# Reshaping a minibinder against a DUF302 domain-containing protein

The target, a DUF302 domain-containing protein from Burkholderiales: MPGISVVMDCGQCQVAPAIPDLIRTAYADAAAKAGVAIAGDAQMAVTIKEYKDRSMTIRALSVLAGPLAFSLKDEIKAVALVDGKPVALEYSYRMPFWGIETVATKLGEMSFDAAAKQLSKD

The starting design, a 63-residue minibinder: PEHLDLSKEERLALFRRFVAKPGLGPLERQVIGYFRMAYNDPDYLNEDEMQDMLHYIRNYVNQ

Computed backbone of the complex, before any changes:
């Protein structure tokens, strides 16, 4: 499995420093569970295109009520380059139980699945 | 946690018990809103979100 690198290309988004590490860790954990090694290279870039941390929106507006509360979600949109081919990855979470860290972990798992799927075609 | 494989009727029965509980706070009222949205639109919540919601409701009812 390719080594992963996490790259930011989301304009003015402010990605917390732990988020790239969570993505990389979840990718490594998925590989360990599948019993496969990760190469020492960084051949797979996962580029963050959109990053929505609703805790920042809630804090800035203090309180949201009514229908707008149900539109708030944590979300990451990314593109993984797997063997030169772009694969769109996105995950969002609306429920109040988890935050952006869980979204990042899911994205790391999805990055592994995308890489595994693409390489099995070869 | 275990996957909750509930029919639409079972989900509704669980929800009725949830809304009947006394002393619902802001979080429970928010969960009520999500349940109603998801009940009317099956694509509103992803599978992880649906499971998290149903677990919260069940655990709250069983307290």
């Amino acid at each position: 499995m390719p080594g992963i690198s996490v790259v930011m290309d989301c304009g003015q988004c402010q990605v917390a420093p732990a988020i790239p590490d969570l993505i990389r860790t979840a990718y490594a954990d998925a590989a360990a569970k599948a019993g496969v090694a990760i190469a020492g290279d960084a051949q797979m870039a996962v580029t963050i295109k959109e990053y929505k941390d609703r805790s920042m929106t809630i804090r800035a507006l203090s309180v949201l009520a009514g229908p707008l509360a149900f539109s708030l979600k944590d979300e990451i949109k990314a593109v993984a380059l797997v063997d030169g081919k772009p694969v769109a990855l996105e995950y969002s979470y609306r429920m109040p139980f988890w935050g952006i860290e869980t979204v990042a972990t899911k994205l790391g798992e999805m990055s592994f699945d995308a890489a595994a799927k693409q390489l099995s075609k070869d | 946690p275990e996957h909750l494989d509930l029919s639409k009727e079972e989900r509704l029965a669980l929800f009725r018990r949830f809304v009947a509980k006394p002393g619902l706070g802001p979080l429970e009222r928010q969960v009520i809103g999500y349940f109603r949205m998801a009940y009317n639109d099956p694509d509103y919540l992803n599978e992880d979100e649906m499971q998290d919601m149903l677990h919260y409701i069940r655990n709250y009812v069983n307290q």

The site centres on a target loop, R94 to W98, whose M95, P96, F97 and W98 offer a largely hydrophobic surface. A strand carrying Y91, S92 and Y93 leads into it, and the helical residues F70 and K106 lie nearby. The binder meets this surface with its second and third helices and the loop between them.

Each step makes one swap in the working design, the best so far, and is judged against it. All structures and binding effects here come from computation, and none has been measured.

## Helix 3 and the target's aromatic residues

The first step, Y56M in the binder's third helix, is predicted to be harmless. The tyrosine rests against target F97, and methionine does the same, so this contact seems not to need a second aromatic ring. With nothing gained, Y56 stays.

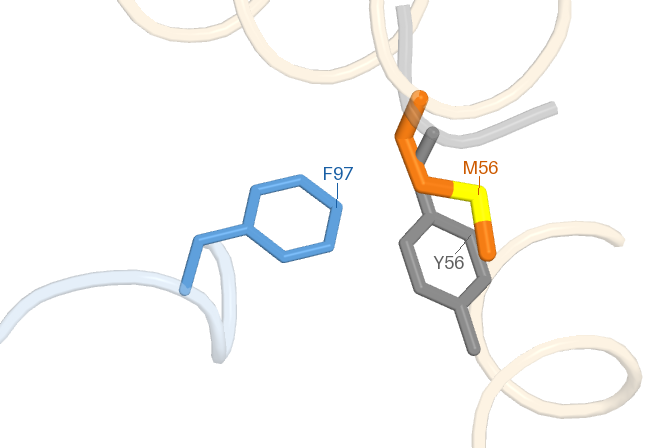
Y56M beside target F97, with the old side chain in gray, the new one in orange and target residues in blue. These views use one predicted model apiece and draw its polar contacts as dashes; the text follows the consensus of the predictions, so the two can differ.

One turn back along the helix, D52L makes the modelled interface deteriorate sharply. The aspartate hydrogen-bonds to target Y93 and W98 while lying against F97. Leucine touches all three but cannot form hydrogen bonds with its side chain, and new contacts from binder L27, L45 and E49 do not compensate. An aromatic neighbourhood can look like a home for leucine, but the tyrosine hydroxyl and tryptophan NH probably need a polar partner. D52 is retained.

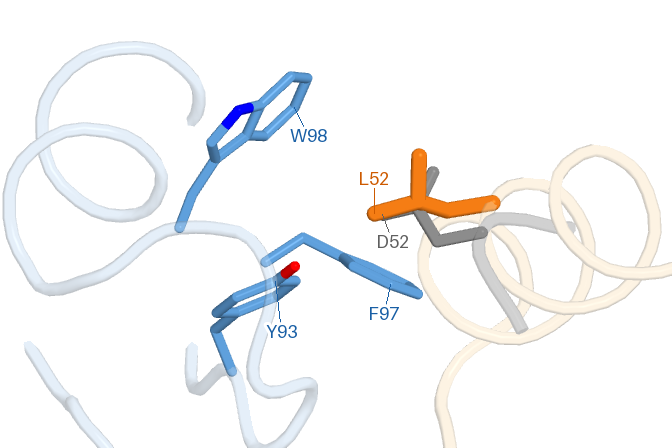
D52L among target Y93, F97 and W98.

## Helix 2 and the connecting loop

With Y34F, in the second helix, the modelled interface improves. The tyrosine sits against target F70, R94, M95 and P96 and hydrogen-bonds to the R94 backbone. Phenylalanine gives up that bond and keeps the packing. Perhaps the hydroxyl costs more to strip of water than its bond repays in these largely nonpolar surroundings. F34 enters the working design.

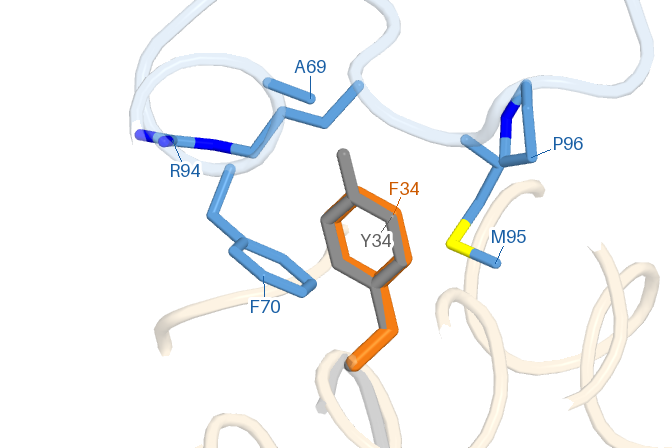
Y34F with target A69, F70, R94, M95 and P96.

N46D, in the binder's connecting loop, is predicted to be harmful. Asparagine hydrogen-bonds to the backbone of target S92, whereas aspartate only grazes Y91 and S92. The two are nearly the same shape, but aspartate lacks the amide NH2, so a lost donor is a plausible cause. Binder M37 picks up a contact with target F70, to no net benefit, and N46 stays.

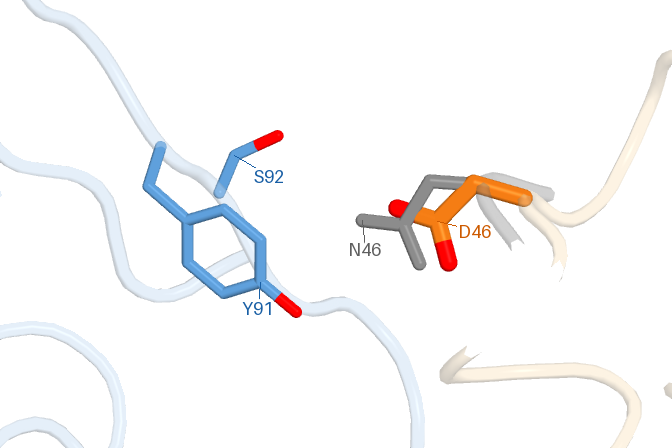
N46D next to target Y91 and S92.

Swapping V31I in helix 2 leaves the modelled interface essentially unchanged. Valine touches target F97, and the extra carbon of isoleucine reaches P96 as well. There appears to be room for it but no reward, so valine remains.

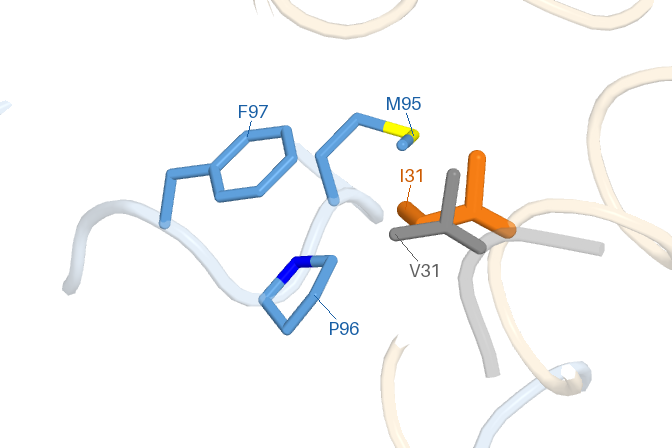
V31I facing target M95, P96 and F97.

L27M, a turn earlier, is also predicted to be harmless. Both side chains lean on target P96, which suggests that either a branched or a straight hydrophobic chain can cover the proline ring. The working design keeps L27.

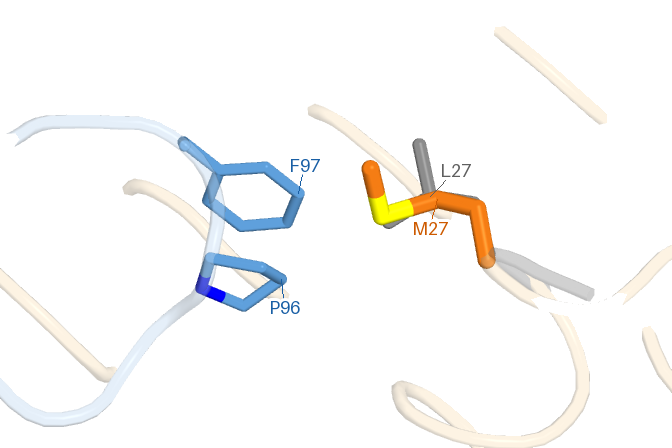
L27M near target P96 and F97.

## Helix 3 against the target's 93–95 stretch

Near the start of helix 3, E49L is predicted to be severely harmful. The glutamate lies against target Y93 and M95 and hydrogen-bonds to the R94 backbone. With leucine, the binder cannot be placed reliably on the target, so there are no new contacts to interpret. The likely loss is a carboxylate that satisfies the target's main chain, and the swap is dropped.

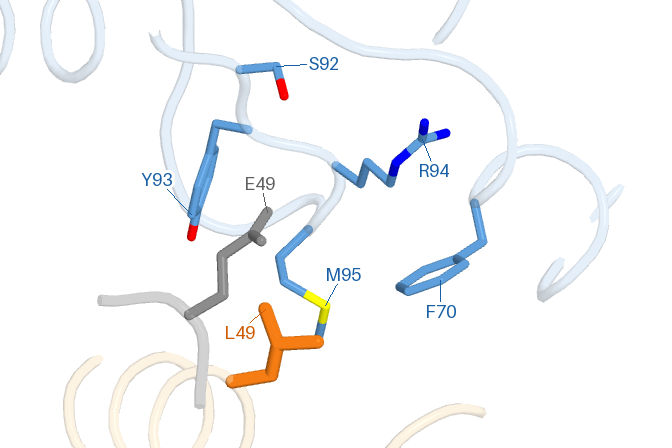
E49L with target F70, S92, Y93, R94 and M95.

The modelled interface also deteriorates badly with M53F, one turn further along. Methionine and phenylalanine both contact target M95, so the contacts alone do not explain this. A rigid ring may fit poorly where a slim, flexible chain can adapt. M53 stays.

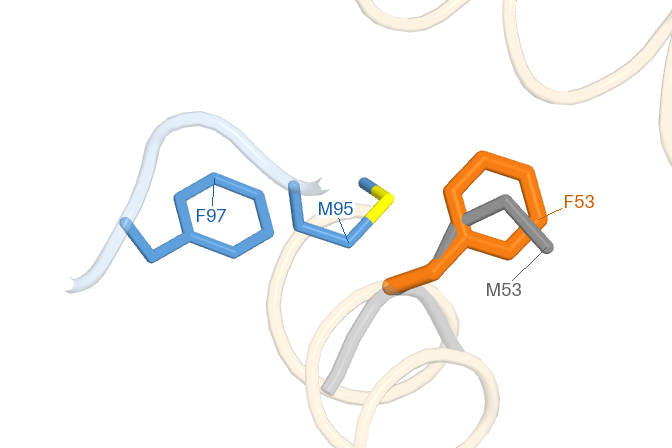
M53F beside target M95 and F97.

E49D is predicted to be helpful. Where glutamate hydrogen-bonds to the backbone of target R94, aspartate bonds to the backbones of both R94 and M95, and it nestles against Y93, R94 and M95. Binder M37 also comes into contact with target F70. The charge is the same, so the shorter chain probably presents its carboxylate better to the loop's NH groups. The working design now carries F34 and D49.

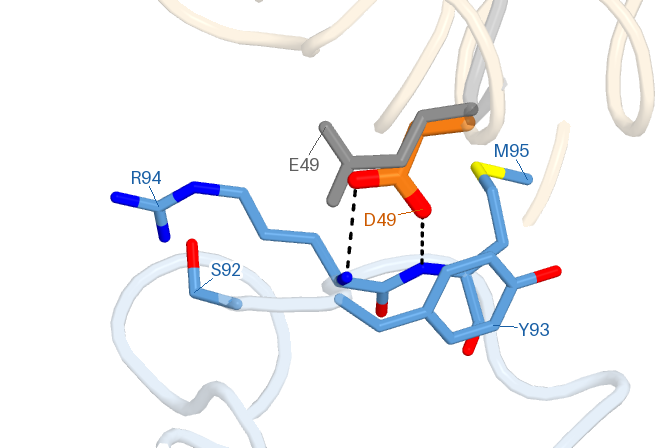
E49D alongside target S92, Y93, R94 and M95.

At the same position, D49R makes the modelled interface deteriorate drastically. The aspartate's backbone bonds have no identifiable replacement, because the arginine variant finds no dependable binding arrangement. Arginine is long and positive, and its side chain donates hydrogen bonds rather than accepting them. Together, the variants suggest that this spot needs an acidic acceptor, preferably a short one. D49 is kept.

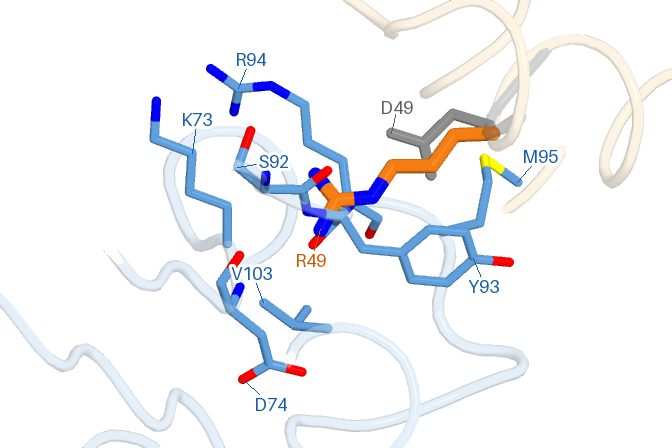
D49R, with the variant laid onto the earlier design's pose, near target K73, D74, S92, Y93, R94, M95 and V103.

## The connecting loop and the ends of helix 3

In the binder's loop, L45Y is predicted to be very harmful. Tyrosine touches target R94 and M95 just as leucine does, but hydrogen bonds disappear elsewhere: the one from the binder's Y44 backbone to R94, and the one from D52 to target W98. The larger ring may nudge its neighbours out of position, so that the damage shows up away from the swap. L45 remains.

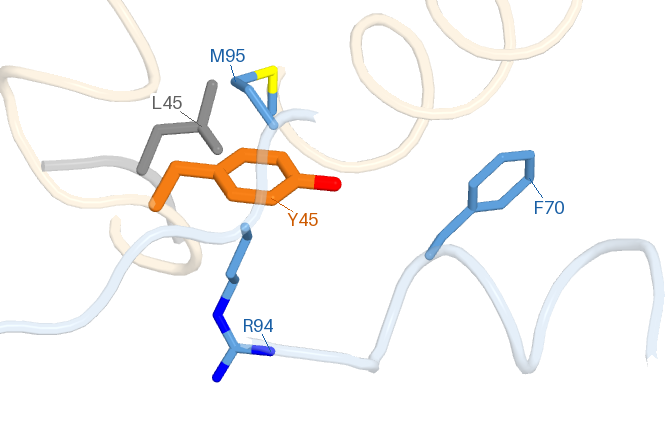
L45Y with target F70, R94 and M95.

D48H, at the start of helix 3, makes no appreciable difference to the modelled interface. Aspartate hydrogen-bonds to target Y91 and forms a salt bridge with K106. Histidine keeps a bond to Y91 and trades the salt bridge for packing against Y91 and Y93. Either the salt bridge contributes little or the new packing makes up for it. The working design holds on to D48.

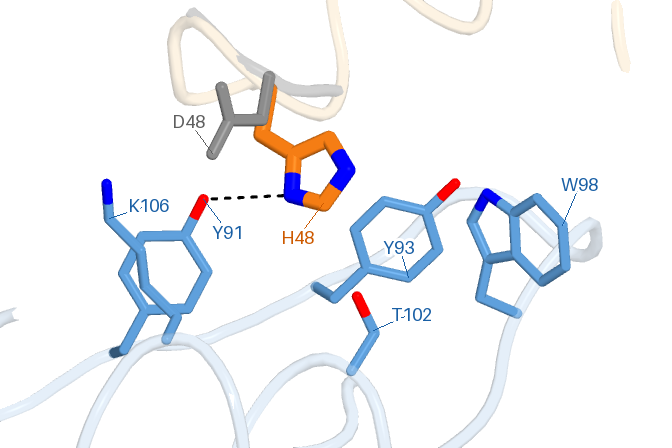
D48H among target Y91, Y93, W98, T102 and K106.

Further along the helix, Y56H is predicted to be harmless. Histidine takes over the tyrosine's contact with target F97, and binder L27 now touches F97 too. As tyrosine, methionine and histidine all serve about equally, the position seems undemanding about chemistry. Y56 is left in place.

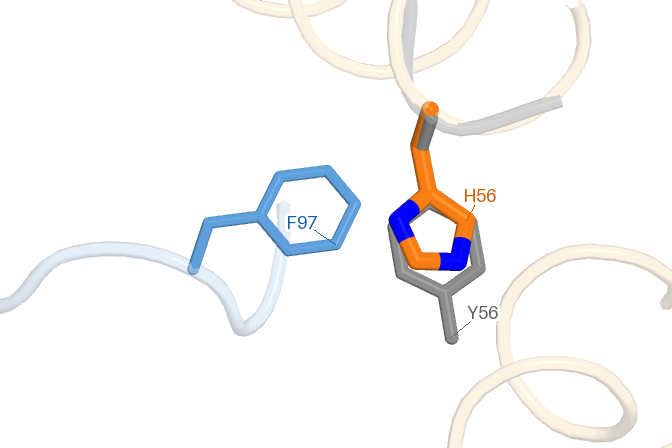
Y56H against target F97.

The modelled interface deteriorates with Y44R, in the connecting loop. Tyrosine hydrogen-bonds to the backbone of target F70 and lies along R94, while its own backbone also bonds to R94. Arginine loses these bonds and only brushes R94. Bringing two positive side chains together may add to the cost, and the swap is not taken.

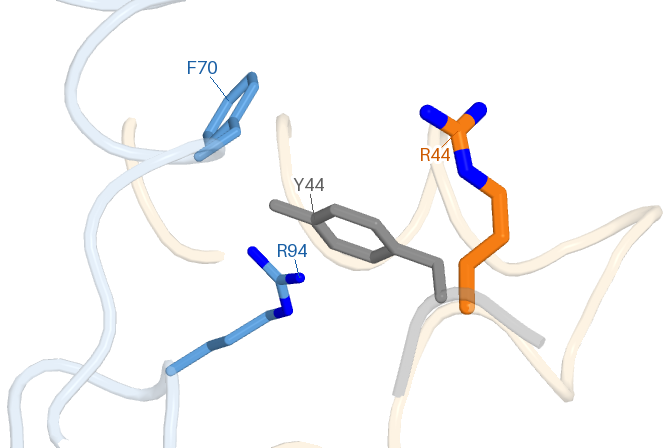
Y44R near target F70 and R94.

Y44D puts the opposite charge there and is likewise predicted to be harmful. The bond from the binder's backbone to target R94 survives, but the packing on R94 and the bond to F70 are gone, and binder M37 loses touch with F70. Since neither charge helps, the shared problem is probably the missing tyrosine, with its flat ring and far-reaching hydroxyl. Y44 stays.

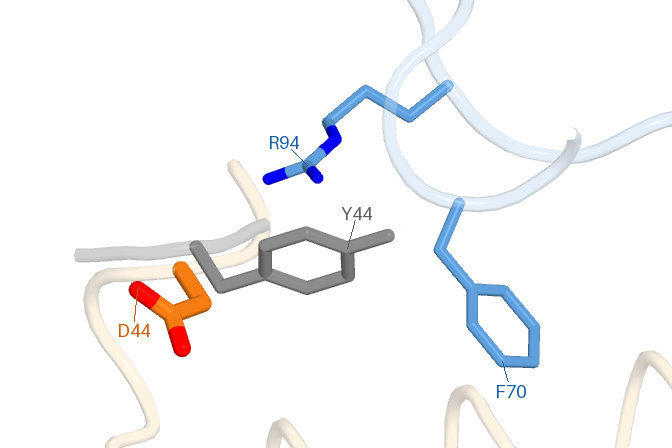
Y44D near target F70 and R94.

## Target M95 and the strand before it

M53R, in helix 3, is predicted to be extremely harmful. Methionine rests on target M95, while the arginine variant yields no trustworthy complex. A charged group is probably hard to accommodate against this nonpolar surface. Given the phenylalanine result, the position seems to need both hydrophobicity and a slender shape, and M53 is retained.

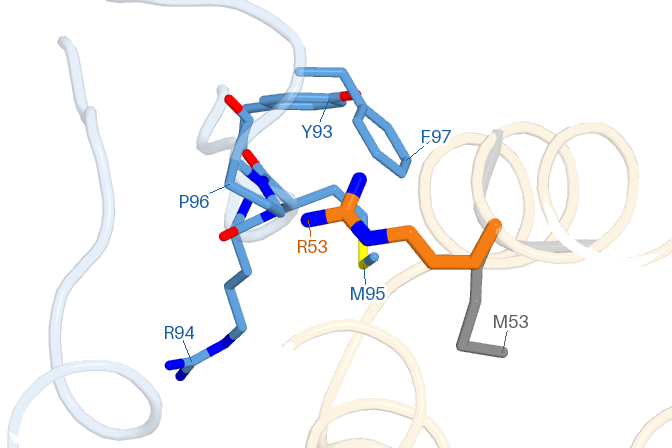
M53R, with the variant laid onto the earlier design's pose, by target Y93, R94, M95, P96 and F97.

With N46W in the binder's loop, the modelled interface deteriorates. Tryptophan lies against target E90 and Y91 but gives up the asparagine's hydrogen bond to the S92 backbone, and binder V31 loses contact with target F97. Both aspartate and tryptophan forfeit the S92 bond, which points to it as the reason asparagine suits this place. N46 stays.

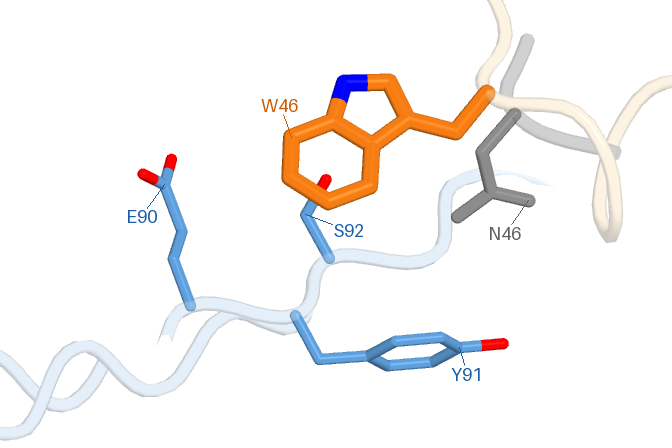
N46W beside target E90, Y91 and S92.

## The resulting interface

The best design of the run: PEHLDLSKEERLALFRRFVAKPGLGPLERQVIGFFRMAYNDPDYLNEDDMQDMLHYIRNYVNQ

It differs from the start by Y34F and E49D, each of which removes only a little from its side chain. Together they give a large predicted improvement and a confidently modelled interface.

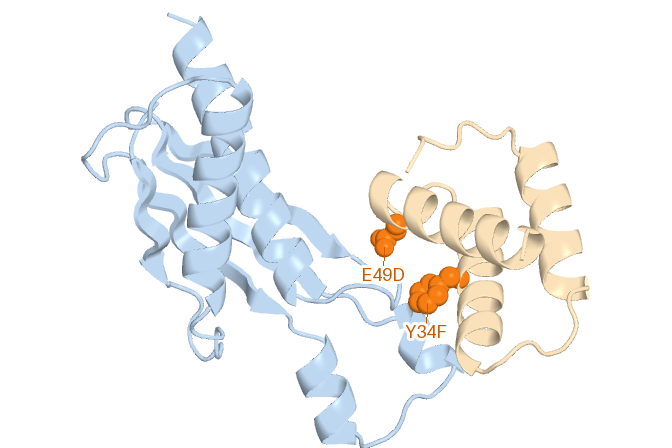
The whole final complex, with the target in pale blue, the binder in pale orange and the changed side chains, F34 and D49, as orange spheres.

## What this target wants from a binder

The predictions favor well-placed polar groups along the target's strand and loop. Binder position 49 does best with aspartate, which bonds to the R94 and M95 backbones, and D52 supplies a partner for target Y93 and W98. In the binder's loop, N46 engages the S92 backbone, and Y44 bridges F70 and R94.

Around these, the predictions favor closely fitted hydrophobic side chains: phenylalanine at 34 against target F70 and R94 to P96, leucine at 45, and methionine at 53 against M95. Positions 27, 31, 48 and 56 tolerate the alternatives tried, without predicted gain.

The swaps to avoid, on these predictions, are leucine in place of the acids at 49 or 52, arginine at 49 or 53, aromatic bulk at 45 or 53, a charged residue in place of Y44, and replacements at 46 that abandon the bond to S92.